Biochemist: Which surface does the nanobody cover? The target is an HPt domain-containing protein from Gemmobacter, possibly just one domain of it.

The target sequence is MFGWFRIEGFLMDLLDTSVIDDVRDALGDDAYLGFVRRMLSEMRGLGPVLTGLQGDPEALAQAAHRAAGSAVSVGASGLHGRLKAIEDSARAGGDCSALVGGLDAEIDATEAAIGALLA

The starting nanobody is QVQLVESGGGLVQAGGSLRLSCAASGSISSILVIGWYRQAPGKERELVAAILMASGSTYYADSVKGRFTISRDNAKNTVYLQMNSLKPEDTAVYYCAAVVFGSRNLYWGQGTQVTVSS

This is the structural model for those sequences.
């Protein structure tokens, strides 16, 4: 029982479909997918970069901030929220290693969710 | 609640260049995407280039890749379309349009004419 609701809720936690629908309607699927591929490509290199910046909280926060902007622009709301949490934790002097460590799994889930939405 | 004003159109000979401007005003922090579209007489409006406002990522239609460049100046709230190596088939009315968060409709400018003569 809970599996079905968790799968649908998990997809809604990953994506802002209102943003996705608005951008797809305006630009067409080819342009939207082009932006998604670029966002995912940038994100897949990000985990090691953020790990390497853990001694420089301001640089870490700025990198997370820029990446959060890319995610929100294509409706990747789950990635946006994680990256925003990394930014906020870095500026507060907190340990964001668990958030950074979960980044690749969320990138993979986001790619799969967008693929399923567009299929 | 967003207004877009295009400028920079005109008459140019083939091989020439023009730079179009799209000045945005109003609730500009809510703009997700600005796109340039064009419509030639008797043809459907087509997307030419687009830029994501948060990341600066760009998209180009195949017919303009390598010749057109979309860019932005955030201090002036303006998006540009630099058009190089212009061809007669680029002749059209050019429109900028904005995708705004929470809105189901595009916001369109009034258009600017580009005419490329041989």
């Amino acid at each position: 029982m809970f599996g079905w609701f968790r799968i649908e809720g998990f997809l809604m936690d990953l994506l802002d479909t209102s943003v996705i629908d608005d951008v797809r309607d305006a630009l067409g699927d080819d342009a939207y997918l082009g932006f998604v591929r670029r966002m995912l490509s940038e994100m897949r290199g990000l985990g090691p970069v953020l790990t390497g910046l853990q001694g420089d909280p301001e640089a870490l926060a700025q990198a997370a901030h820029r990446a959060a902007g890319s995610a929100v622009s294509v409706g990747a709301s789950g990635l946006h929220g994680r990256l925003k949490a990394i930014e906020d934790s870095a500026r507060a002097g907190g340990d964001c290693s668990a958030l950074v460590g979960g980044l690749d799994a969320e990138i993979d889930a986001t790619e799969a969710a967008i693929g399923a939405l567009l299929a | 609640q967003v207004q877009l004003v295009e400028s920079g159109g005109g008459l140019v000979q083939a091989g020439g260049s023009l730079r179009l401007s799209c000045a945005a005003s109003g609730s500009i922090s809510s703009i997700l995407v600005i796109g340039w579209y064009r419509q030639a007489p008797g043809k459907e409006r087509e997307l030419v280039a687009a830029i994501l406002m948060a990341s600066g990522s760009t998209y180009y239609a195949d017919s303009v890749k390598g010749r057109f460049t979309i860019s932005r100046d955030n201090a002036k709230n303006t998006v540009y379309l630099q058009m190089n190596s212009l061809k007669p088939e680029d002749t059209a009315v050019y429109y900028c349009a904005a995708v705004v968060f929470g809105s189901r409709n595009l916001y369109w400018g009034q258009g600017t004419q580009v005419t490329v003569s041989s």

Structural biologist: It covers a helical face, where the target's hydrophobic V19, V23, L27 and F35 lie near the small G69, S70 and S73, with D22 and R38 adding charge. Numbering is sequential along each chain, rather than by an antibody scheme. All structures and outcomes here are model predictions, plausible but untested by experiment.

Biochemist: What does L52M do in the binder's CDR2?

Structural biologist: Computed binding stays about level. Methionine lies against the target's F35 and S73 just as leucine does, so one medium-sized hydrophobic side chain seems to stand in for another. The starting design remains the running best.

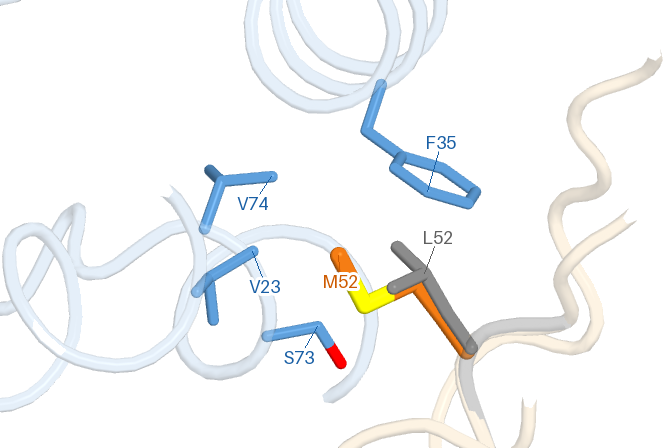
L52M near the target's V23, F35, S73 and V74, with the old side chain gray, the new one orange and target residues blue. Dashes in these pictures mark polar contacts in a single prediction; only those that persist from model to model count as bonds in the text.

Biochemist: And V33I, in CDR1?

Structural biologist: The modelled interface improves greatly, making this mutant the running best. Isoleucine meets the target's V23 and L27, as valine does, and its extra carbon probably fills that hydrophobic patch better. Nearby, the binder's L32 reaches the target's S73 and its S55 hydrogen-bonds to S70, while its A50 and V99 loosen from L27 and D22.

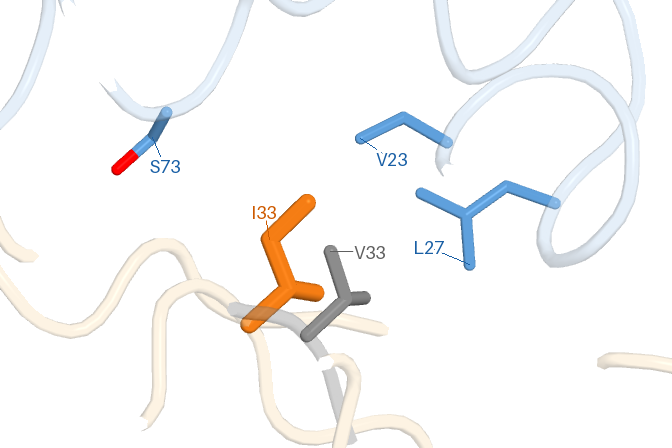
V33I with the target's V23, L27 and S73.

Biochemist: What happens with L52A?

Structural biologist: It is predicted to diminish binding, so leucine stays. Alanine retains the target's F35 but loses S73, and the binder's L32 contact and S55 hydrogen bond from the previous mutant go too. A methyl group seems too short to span this site.

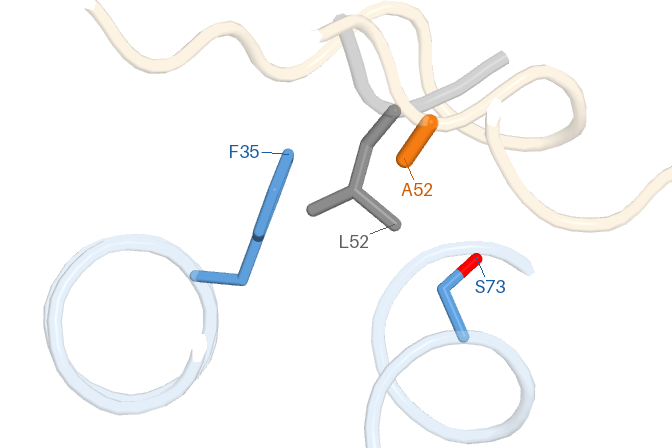
L52A with the target's F35 and S73.

Biochemist: And L52W?

Structural biologist: Computed binding goes down sharply, and the model cannot place the binder reliably. With no contacts to read, I can only infer that a rigid indole is too bulky for leucine's space by the target's F35 and S73. The change is dropped.

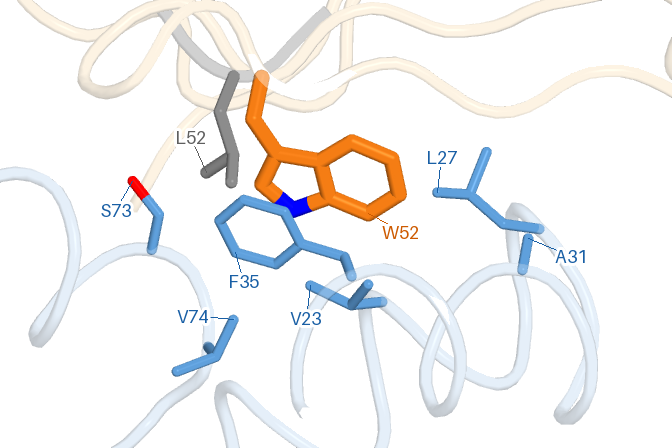
L52W among the target's V23, L27, A31, F35, S73 and V74.

Biochemist: How does L32F fare in CDR1?

Structural biologist: The modelled interface deteriorates badly, and L32 is retained. Phenylalanine keeps leucine's contact with the target's S73 and adds V23, but the binder's F101 loses the target's V19. The ring may crowd its neighbours, so gaining a contact need not mean a better fit.

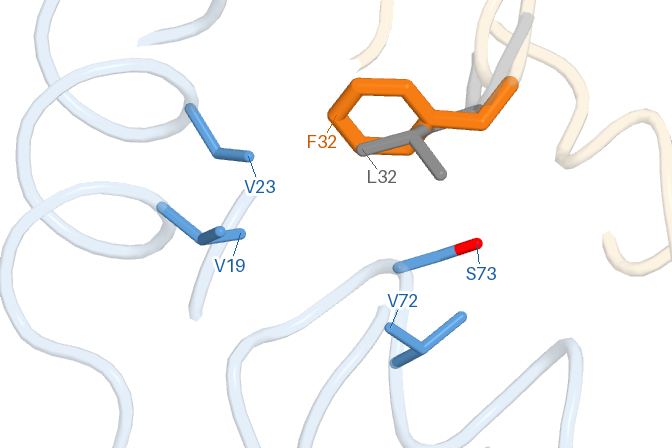
L32F with the target's V19, V23, V72 and S73.

Biochemist: What about A54S in CDR2?

Structural biologist: Computed binding goes down, so alanine stays. Both residues rest against the target's G69. Serine adds hydrogen bonds to that glycine's backbone and to S73, while the binder's S55 loses its bond to S70. Perhaps the new bonds fail to repay the cost of stripping water from the hydroxyl.

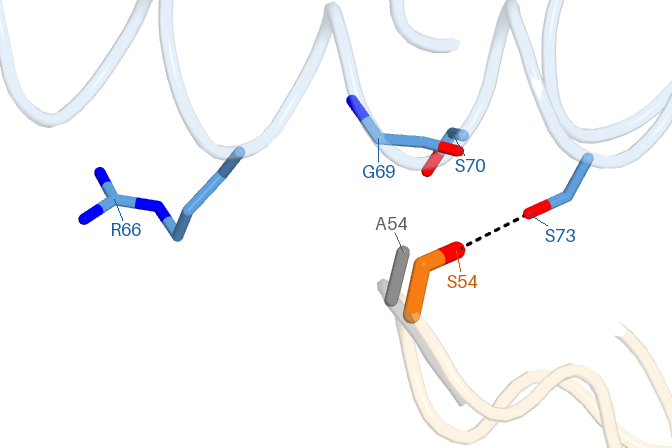
A54S with the target's R66, G69, S70 and S73.

Biochemist: Does S103R in CDR3 make a difference?

Structural biologist: The modelled interface is essentially unchanged, as is the running best. Arginine could in principle pair with the target's D22, but like serine it only grazes it.

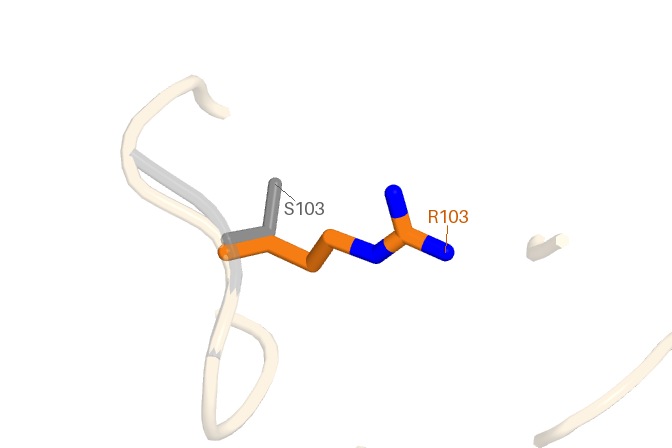
S103R, with no target residue close enough to be drawn.

Biochemist: And V99I, in the same loop?

Structural biologist: This change is predicted to boost binding and joins V33I in the running best. Valine only skims the target's V23 and A26, whereas isoleucine settles against both and reaches L27. That added hydrophobic packing seems to outweigh losing the hydrogen bond from the binder's S55 to S70.

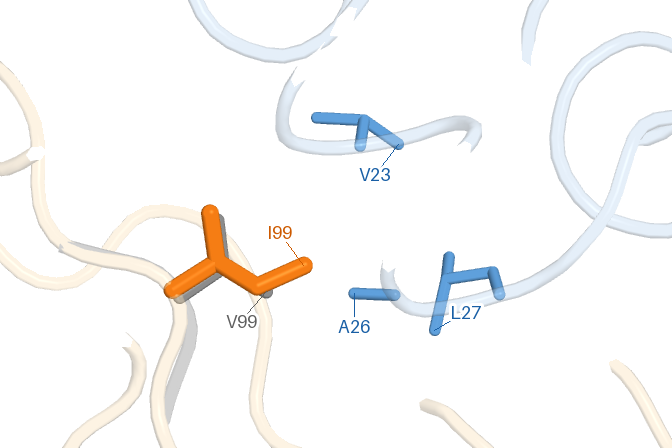
V99I with the target's V23, A26 and L27.

Biochemist: What does Y59R do in CDR2?

Structural biologist: Computed binding goes down steeply, with no dependable placement of the binder. Tyrosine covers the target's A31 and F35, and a flexible, charged arginine is probably a poor substitute for its ring on that nonpolar surface. We keep Y59.

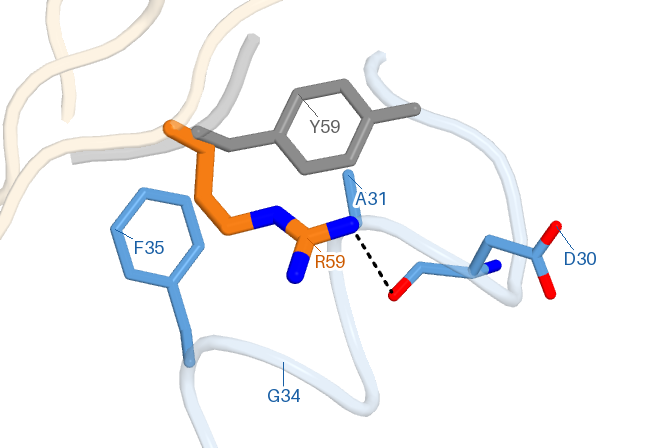
Y59R with the target's D30, A31, G34 and F35.

Biochemist: How about R104K in CDR3?

Structural biologist: Predicted binding hardly moves, so arginine stays. In the running best it only brushes the target's D22, while lysine forms a salt bridge there. Such a pair may be worth little at the edge of an interface, where water competes.

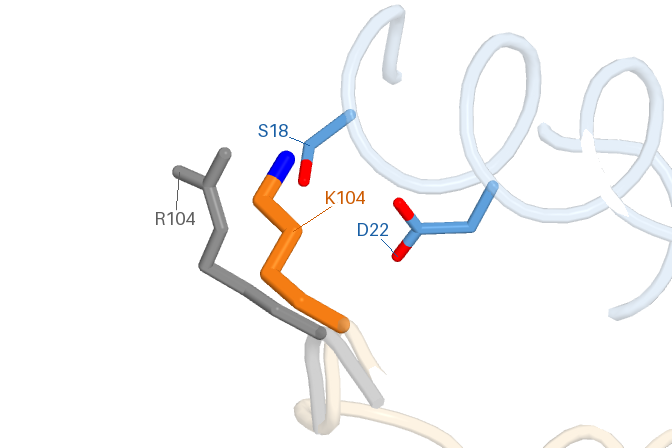
R104K with the target's S18 and D22.

Biochemist: And I51H in CDR2?

Structural biologist: The modelled interface deteriorates severely, and the mutant is set aside. Both residues make only glancing contact with the target's F35, so the contacts don't explain it. This position usually faces a nanobody's core, where a polar histidine might disturb the support for CDR2.

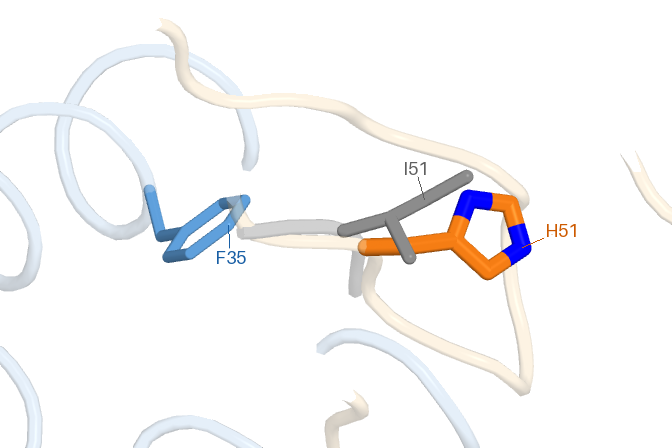
I51H with the target's F35.

Biochemist: What if L32Y in CDR1 comes with S55L, T58Y and Y59A in CDR2?

Structural biologist: Together they are predicted to diminish binding drastically, leaving no trustworthy pose, and none is kept. In the running best, L32 meets the target's S73 and Y59 covers A31 and F35. The binder's S55 lightly touches the target's E42 and S70, and its T58 skims F35 and R38. Adding a ring at 32 and removing one at 59 echo earlier setbacks, but no single change can be blamed.

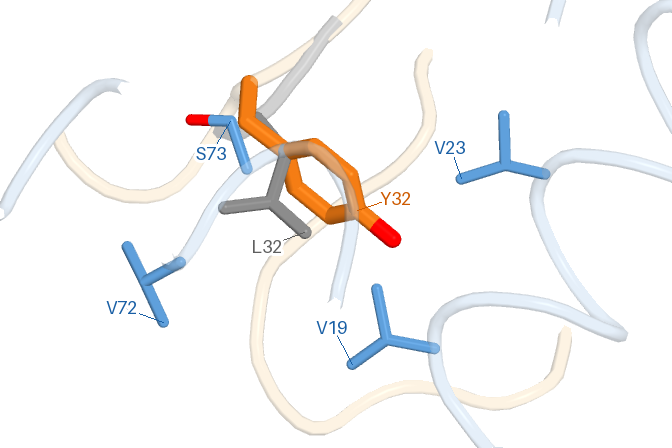
L32Y with the target's V19, V23, V72 and S73.

Biochemist: What about I33V, restoring the starting residue?

Structural biologist: Computed binding goes down a long way, and the binder's position becomes uncertain. This supports the idea that isoleucine's extra carbon matters against the target's V23 and L27, though it doesn't explain why the starting design finds a pose with valine. I33 stays.

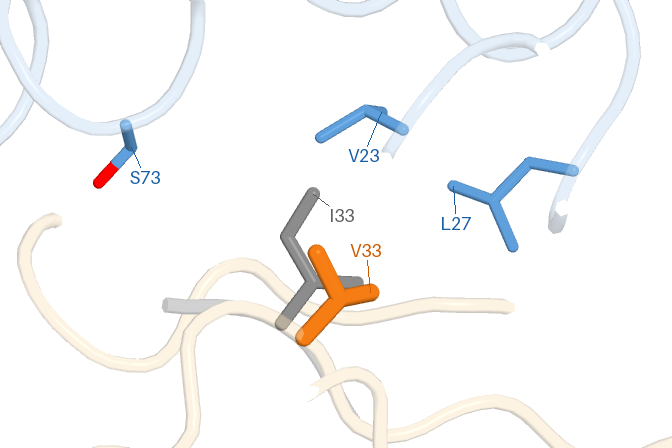
I33V with the target's V23, L27 and S73.

Biochemist: And L52M, now with I33 and I99 present?

Structural biologist: The modelled interface improves, and this mutant becomes the running best. Methionine keeps leucine's contacts with the target's F35 and S73 and adds S70. The same change is neutral in the starting design, so the isoleucines may seat the binder where this flexible side chain can reach further.

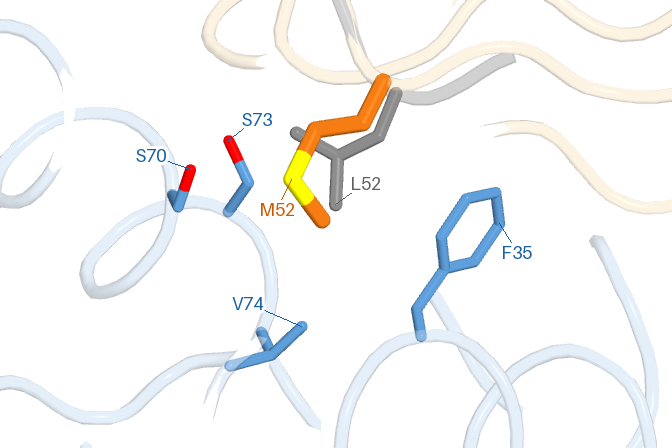
L52M with the target's F35, S70, S73 and V74.

Biochemist: What does I99L do?

Structural biologist: It is predicted to diminish binding substantially, so I99 remains. Leucine holds the target's V23 but trades A26 and L27 for the acidic D22. The binder's I33 loses F35 and its F101 loses V19, although its Y59 gains D30. Leucine and isoleucine are isomers, so the position of the branch probably decides the fit.

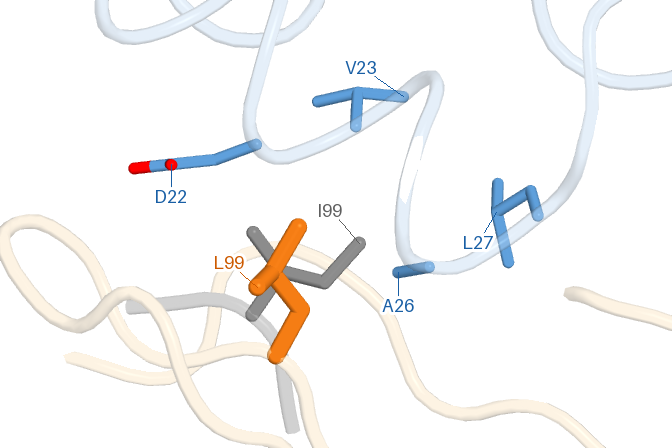
I99L with the target's D22, V23, A26 and L27.

Biochemist: And S30R in CDR1, together with F101L, S103R and L106P in CDR3?

Structural biologist: Computed binding goes up, and all of them enter the running best. Position 30 has no lasting target contact either way, and 103 still just grazes D22. Leucine at 101 keeps the target's V72 but gives up V19, proline at 106 loosens the contact with A26, and both I33 and I99 lose V23. These losses don't explain the gain. S103R alone is neutral in an earlier background, and no single change can take the credit.

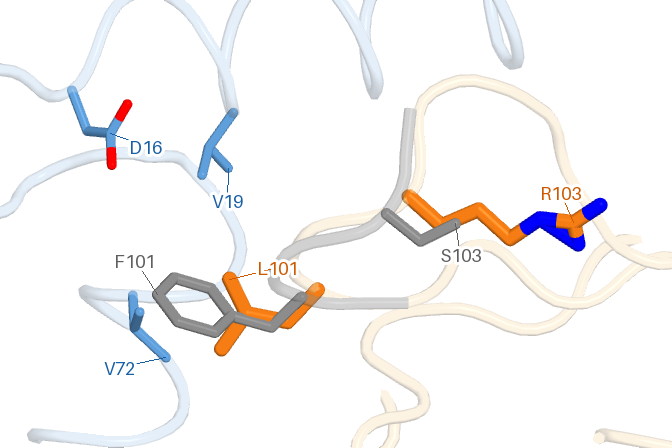
F101L and S103R with the target's D16, V19 and V72.

Biochemist: Which design is best overall?

Structural biologist: That last mutant, carrying S30R, V33I, L52M, V99I, F101L, S103R and L106P. Its predicted binding is far better than the starting design's, and its interface is modelled with confidence.

Its sequence is QVQLVESGGGLVQAGGSLRLSCAASGSISRILIIGWYRQAPGKERELVAAIMMASGSTYYADSVKGRFTISRDNAKNTVYLQMNSLKPEDTAVYYCAAIVLGRRNPYWGQGTQVTVSS

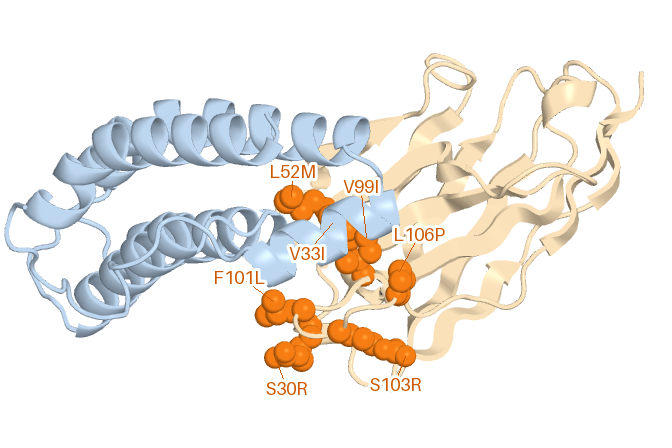
The final complex, with the target pale blue, the binder pale orange and side chains that differ from the start as orange spheres.

Biochemist: So what does this target want from a binder?

Structural biologist: The predictions favor closely fitted hydrophobic side chains around the target's L27 and F35. On the binder, that means isoleucine at 33 and 99, methionine at 52 once those are present, and tyrosine at 59 over A31 and F35. They also favor leucine at 32 beside S73, alanine at 54 against G69, and keeping isoleucine at 51. The binder's framework Y37 hydrogen-bonds to the backbone of A26 and its L47 touches L27, while the backbone of its T58 bonds to R38, though none of these is varied alone.

The predictions argue against an aromatic ring at 32, alanine or tryptophan at 52, valine at 33, leucine at 99, histidine at 51 and arginine at 59. Added polar contacts bring no computed gain, whether from serine at 54 or lysine at 104. On this surface, they reward side chains of just the right length and branching.